Biochemist: Which surface of the target does the binder cover? The target is an acyl carrier protein from Actinomycetes, and the binder is a 92-residue minibinder.

Target: MSETPWPAAFADILARHLPLAEGPVPGDAALSDLGLDSLGTVSLVMELEDSLDIAIPDELLVAETFHTAATLWAATSDLLARA

Starting binder: NRERRRRRRLRRLRIVIKIFAIGVVEELEEEGEEVDEDDEEFIRELLKEFLEEILKEFGSPDVRDLLDHKDEVHEAMDEVVEIVKENERRRR

In silico complex, binder last:
Amino acid sequence: MSETPWPAAFADILARHLPLAEGPVPGDAALSDLGLDSLGTVSLVMELEDSLDIAIPDELLVAETFHTAATLWAATSDLLARA
Amino acid sequence: NRERRRRRRLRRLRIVIKIFAIGVVEELEEEGEEVDEDDEEFIRELLKEFLEEILKEFGSPDVRDLLDHKDEVHEAMDEVVEIVKENERRRR
């Protein structure tokens, strides 16, 4: 049973916005290479905030946050821990 | 209630402008260009088109309510331009 560093809810939300992904998303793969564009990023953020009940601060709405699954999880997990 | 909808609208606007600004900054970095007056007007038109695309994609009442509040949209356009200019200063 393979474990990802993030919960299934996060993985499910992320995968819905990566049309070019063909399986589990590697943590170091650039999300843009998996089909994430600006419109999809907006959709992803809105779904993450709604589903995980978090509010991503403006300081974290930067390019690095959306670079890979690992960077996105690092930002959202920190917010979940503080909520 | 109206205050909750206003806060949600403003939150969604901030998400949109920050993500749009990321895309603009990346495009300008690839071209090595600086933002001038003509570029600022172009960025405002792109943001308007991006907001219309979001309305078509999501169709949510919060997005429609956002487009009806023109003063907030205008402020968002100015904010995007300032984010882009700030990024240019940091590259130097």
């Amino acid at each position: 049973m393979s474990e990802t560093p993030w919960p299934a809810a996060f993985a499910d939300i992320l995968a819905r916005h990566l049309p070019l992904a063909e399986g589990p998303v590697p943590g170091d793969a650039a999300l843009s290479d998996l089909g994430l564009d600006s419109l999809g990023t907006v959709s992803l953020v809105m779904e993450l905030e709604d589903s995980l009940d978090i509010a991503i601060p403006d300081e974290l709405l930067v390019a690095e946050t959306f670079h890979t699954a690992a960077t996105l999880w690092a930002a959202t997990s920190d917010l979940l821990a503080r909520a | 209630n109206r205050e909750r909808r206003r806060r949600r609208r403003l939150r969604r606007l901030r998400i949109v402008i920050k993500i749009f600004a990321i895309g603009v900054v990346e495009e300008l970095e690839e071209e090595g260009e600086e933002v001038d007056e003509d570029d600022e007007e172009f960025i405002r038109e792109l943001l308007k088109e991006f907001l219309e695309e979001i309305l078509k994609e999501f169709g949510s009442p919060d997005v429609r309510d956002l487009l009806d509040h023109k003063d907030e949209v205008h402020e968002a356009m100015d904010e995007v331009v300032e984010i882009v200019k700030e990024n240019e200063r940091r590259r130097r």

Structural biologist: A largely hydrophobic patch, including the target's L39, V42, V45, M46 and L61, bordered by acidic E49, D50 and D58. Every structure and outcome here is computed, not measured in a laboratory.

Biochemist: The first candidate has R to E at position 11. Binder R11 makes salt bridges with target E49 and D58 and a hydrogen bond to the I56 backbone. Which way, if any, would binding move?

Structural biologist: Downward, in the prediction. Glutamate holds no steady contact, probably because the acidic border repels it. The start remains the running best.

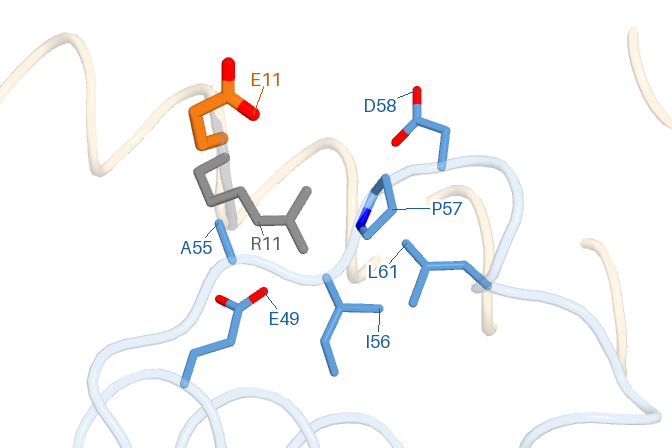
R to E at position 11 near target E49, I56 and D58, with the old side chain gray, the new orange and target residues blue. Only one of the repeated predictions is pictured each time, with dashes for its possible hydrogen bonds; a bond that most other predictions lack is treated as absent in the text.

Biochemist: What happens to affinity with K to Y at position 18? The lysine lies against target D58 and L61.

Structural biologist: Predicted affinity rises, making this the running best. Tyrosine keeps both neighbors, and its ring may cover L61 better. The binder also shifts, with its F20 replacing its F50 against target S38 and L39.

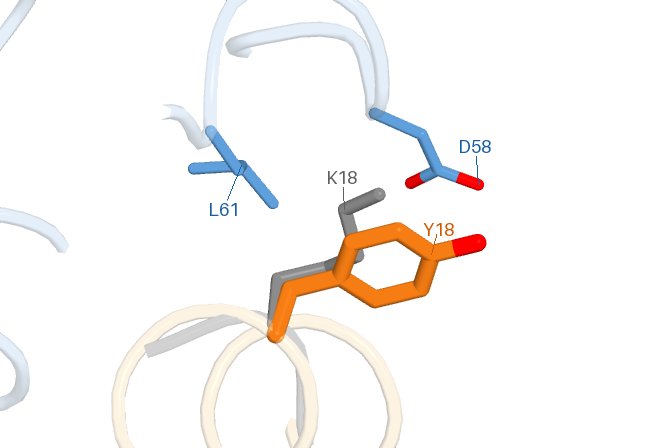
K to Y at position 18, beside target D58 and L61.

Biochemist: Are I to V at position 19 and K to R at position 70 expected to increase affinity? The isoleucine contacts target S38, T41, V42 and V45; the lysine contacts L39.

Structural biologist: No change is expected, so neither is kept. Valine loses target V45, while arginine retains L39 and adds a salt bridge to D37.

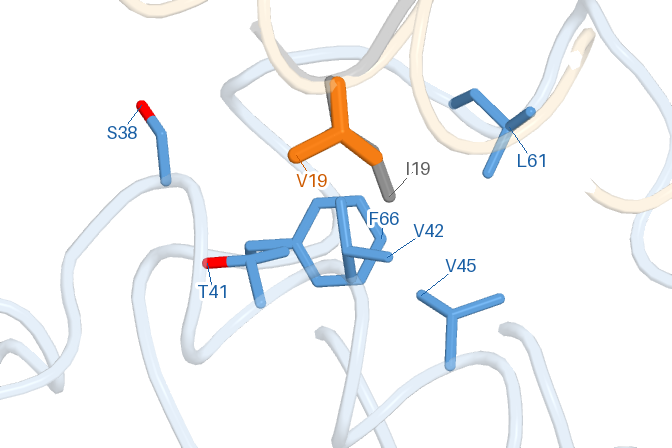
I to V at position 19, near target S38, T41, V42 and V45.

Biochemist: Would I to V at position 19 alone, with those same starting contacts, be a step backward?

Structural biologist: More like standing still, by prediction. Target V45 is lost again, so that contact seems dispensable. Isoleucine stays.

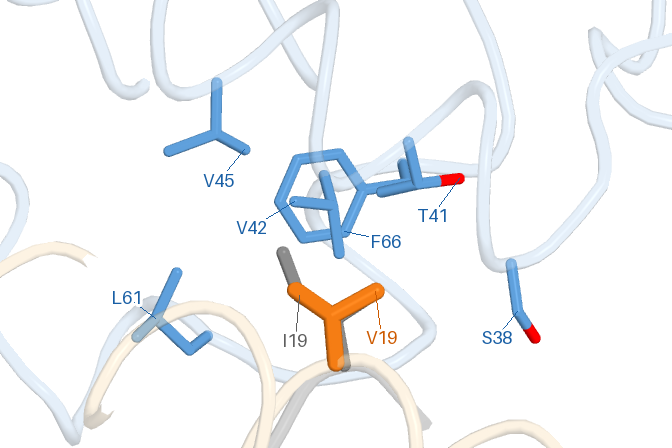
I to V at position 19 alone, near target V42 and V45.

Biochemist: Is I to V at position 19 likely to be harmful alongside L to Y at position 67, where leucine touches target L39?

Structural biologist: No, the pair is predicted to be neutral and is dropped. Valine behaves as before, and tyrosine touches L39 without finding another partner.

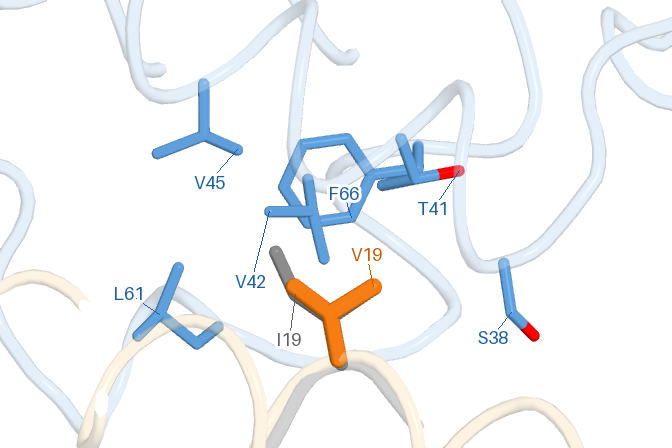
I to V at position 19, facing target S38, T41 and V42.

Biochemist: Where would R to Q at positions 11 and 12 take binding? Binder R11 now engages target E49, A55 and the I56 backbone; R12 rests on M46 and pairs with D50.

Structural biologist: Sharply downward, as modelled. Binder Q11 only grazes E49, Q12 retains just M46, and the binder shifts. Losing both salt bridges is the likely cause, though each one's share is unknown.

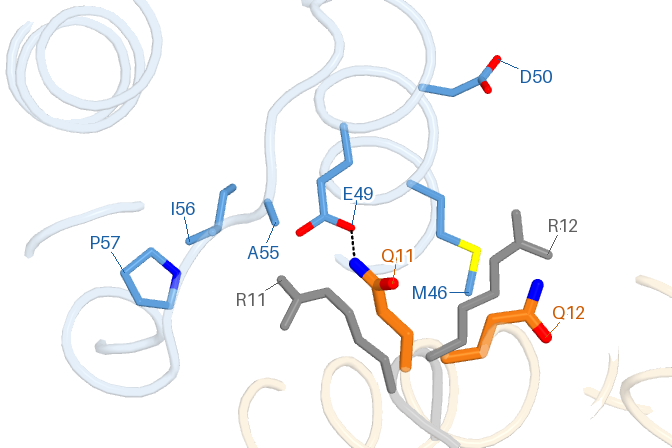
R to Q at positions 11 and 12, near target M46, E49 and D50.

Biochemist: What does E to I at position 26 do to affinity? The glutamate just brushes target A63.

Structural biologist: Computed affinity holds steady despite a shift in the binder's placement. Isoleucine finds no stable partner, suggesting a peripheral position. The running best stands.

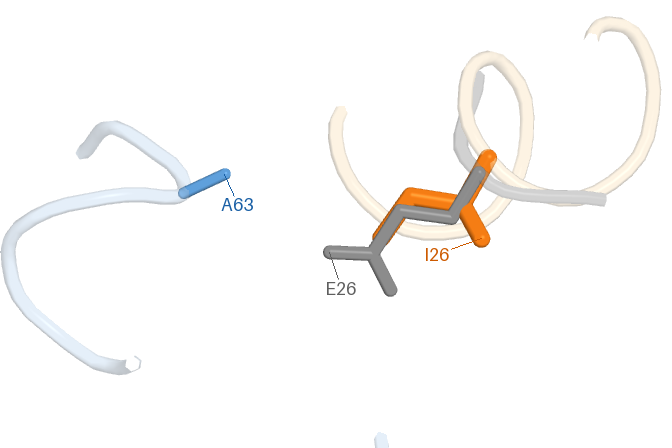
E to I at position 26, near target A63.

Biochemist: Should V to A at position 16 with K to R at position 70 increase affinity? They contact target V42 and L39, respectively.

Structural biologist: Yes, an increase is expected, and both carry forward. Alanine still touches V42, perhaps fitting more comfortably, and arginine again adds the salt bridge to target D37. That bridge brought no gain in the earlier pairing, so I can't credit it alone.

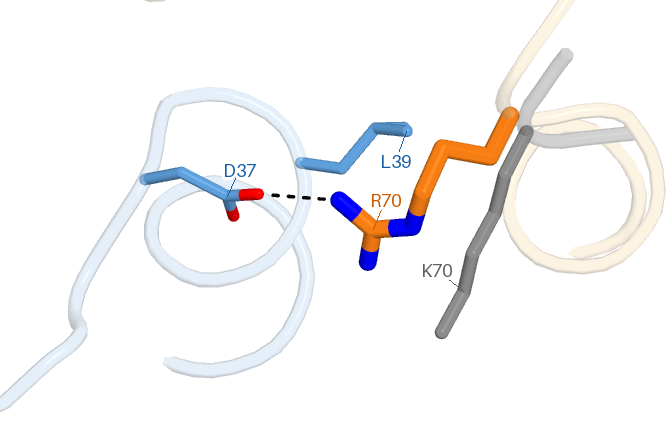
K to R at position 70, beside target D37 and L39.

Biochemist: Would L to V at position 67 with H to Y at position 74 be a step backward? The leucine contacts target L39 and S43; the histidine only skims D37 and L39.

Structural biologist: No, a predicted step forward, and the new running best. Valine nearly leaves the target, while tyrosine settles against S38 and L39, hydrogen-bonding to their backbone and to D37. A ring tipped with a hydroxyl plausibly suits this partly polar site, but the mutations aren't separated.

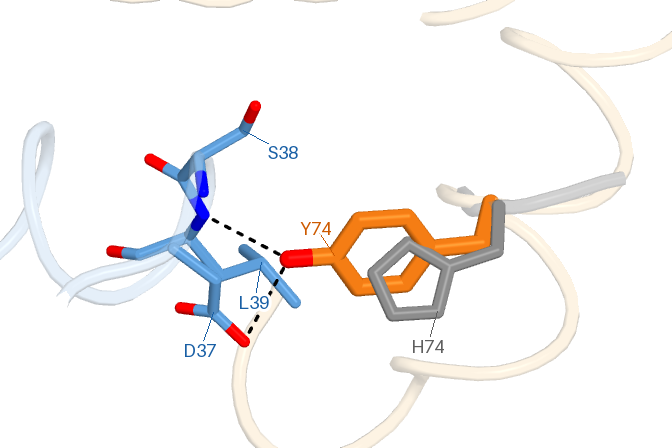
H to Y at position 74, beside target D37, S38 and L39.

Biochemist: Are F to S at position 20 and I to W at position 22 likely to do harm? The phenylalanine covers target S38, L39 and V42; the isoleucine meets V62, A63 and F66.

Structural biologist: Yes, severe harm is predicted. Serine has no steady contact, while tryptophan keeps the old partners and adds target L61. Lost hydrophobic cover, crowding by the larger ring, or both could be responsible.

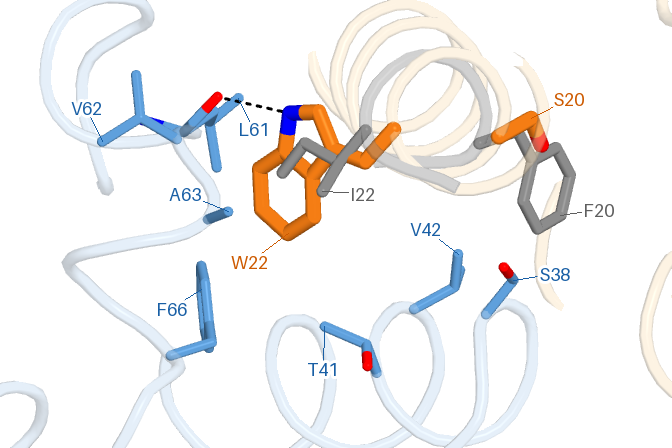
F to S at position 20 and I to W at position 22, near target S38, V42, V62 and F66.

Biochemist: Which way would binding go with G to Y at position 23 and R to A at position 64? The glycine grazes target S38, and the arginine lies on M46.

Structural biologist: Far downward, in the model. Tyrosine contacts target D37 and S38 and hydrogen-bonds to T41 and the D37 backbone; alanine loses M46. The binder shifts, pulling its F20 off S38 and L39, so the new bonds may come at the expense of the overall fit.

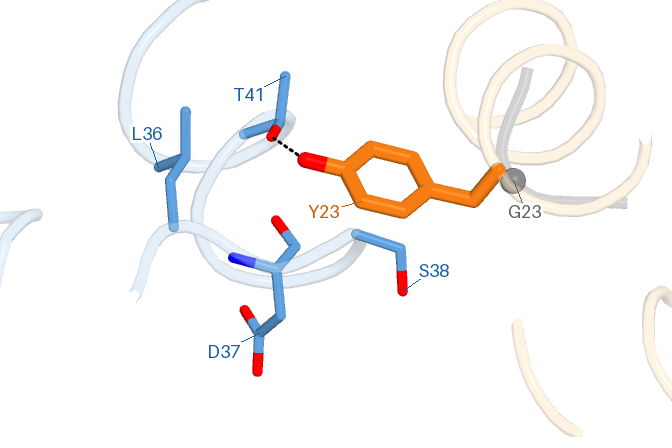
G to Y at position 23, beside target D37, S38 and T41.

Biochemist: What happens with R to E at position 4, which has no stable target contact?

Structural biologist: Predicted affinity is unchanged, and arginine stays. Glutamate makes no steady contact either, so the charge is probably too distant to matter.

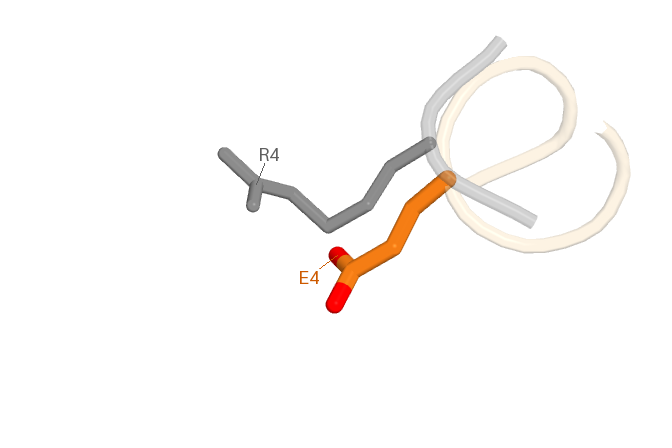
R to E at position 4, with no target residue close enough to draw.

Biochemist: Is R to E at position 11 with L to Y at position 66 expected to raise affinity? The arginine holds target E49 and the I56 backbone; the leucine brushes L39.

Structural biologist: No, a decrease is expected. Glutamate loses both interactions, and tyrosine remains marginal. Since this charge reversal also hurt alone, it is the likelier cause.

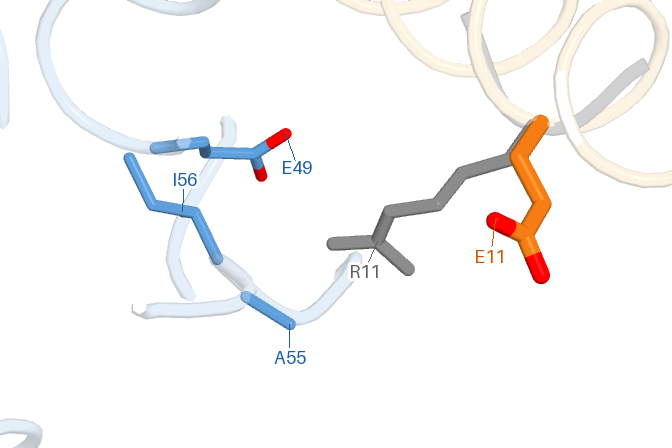
R to E at position 11, near target E49, A55 and I56.

Biochemist: Would I to V at position 22 with R to Y at position 64 set the binder back? The isoleucine touches target V62, A63 and F66, and the arginine M46.

Structural biologist: Yes, modelled binding worsens. Tyrosine keeps M46 and hydrogen-bonds to target D50, but valine no longer reaches F66. Either the shorter side chain or the lost positive charge could matter.

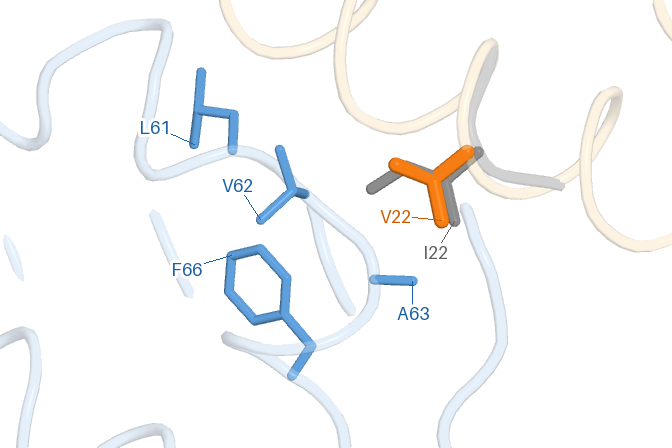
I to V at position 22, near target V62, A63 and F66.

Biochemist: Is F to Y at position 20, against target S38, L39 and V42, likely to be harmful?

Structural biologist: No, it is predicted to be neutral. Tyrosine keeps all three contacts, suggesting the ring does the work. Phenylalanine stays.

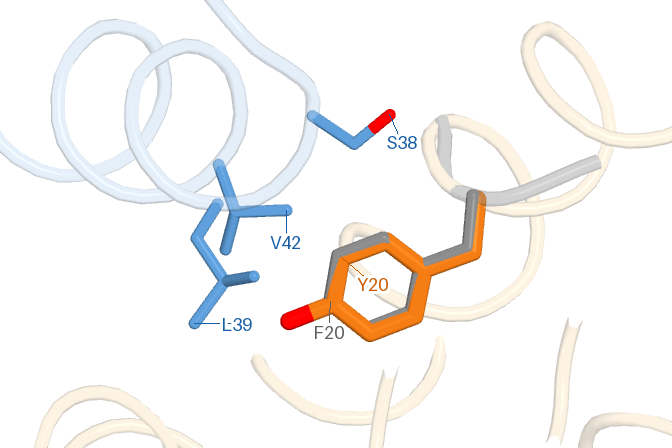
F to Y at position 20, beside target S38, L39 and V42.

Biochemist: How would I to V at position 22 with G to E at position 23 move binding? Again, isoleucine meets target V62, A63 and F66, and glycine skims S38.

Structural biologist: Downward, by prediction. Valine again misses F66, and glutamate hardly touches S38. The repeat casts suspicion on valine, although added negative charge may also suit this acidic target poorly.

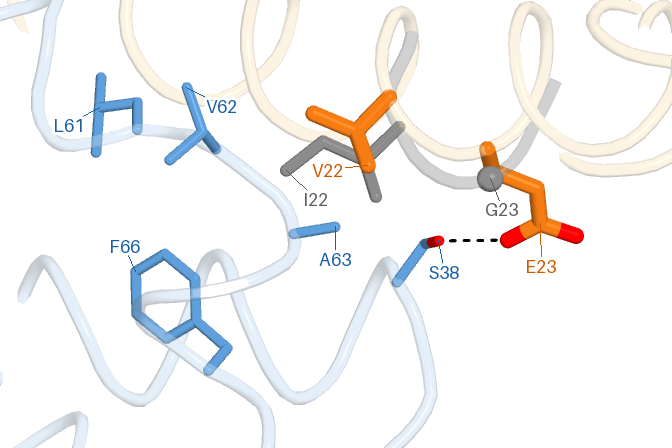
I to V at position 22 and G to E at position 23, near target S38, V62 and F66.

Biochemist: What happens with R to K at position 11 and I to R at position 22? The arginine engages target E49 and the I56 backbone; the isoleucine, V62, A63 and F66.

Structural biologist: Computed affinity falls steeply. Lysine keeps the salt bridge but loses the backbone bond, and the new arginine only brushes A63. Charge is probably a poor substitute for packing there, though both mutations may contribute.

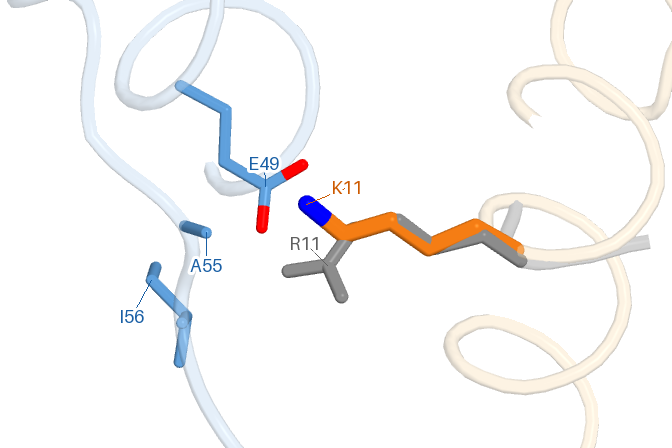
R to K at position 11, near target E49, A55 and I56.

Biochemist: Which design is best overall?

Structural biologist: The one combining V to A at position 16, K to Y at position 18, L to V at position 67, K to R at position 70 and H to Y at position 74. It is predicted to bind far better than the start, with a confidently modelled interface.

Final binder: NRERRRRRRLRRLRIAIYIFAIGVVEELEEEGEEVDEDDEEFIRELLKEFLEEILKEFGSPDVRDLVDHRDEVYEAMDEVVEIVKENERRRR

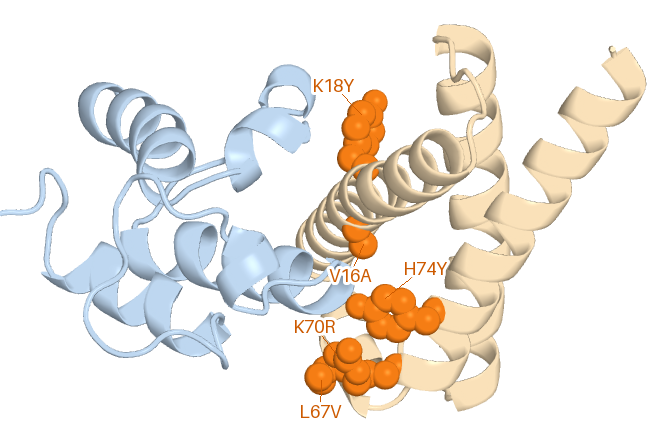
The final complex, with the target pale blue, the binder pale orange and side chains that differ from the start as orange spheres.

Biochemist: So what does this target want from a binder?

Structural biologist: The predictions favor a hydrophobic center with positive charge at its acidic border. In the center, that means an aromatic ring at binder position 20 over target L39 and V42, isoleucine or valine at 19, and isoleucine at 22 reaching F66. At the border, they favor arginine at 11 for target E49 and the I56 backbone, and tyrosine at 18 against D58 and L61. Binder A16, V67, R70 and Y74 are supported only in pairs, with the last two engaging target D37.

They argue against glutamate at binder position 11 and against neutralizing 11 and 12 together. Replacing binder I22, G23 or R64 also looks risky, although that evidence comes entirely from paired mutations.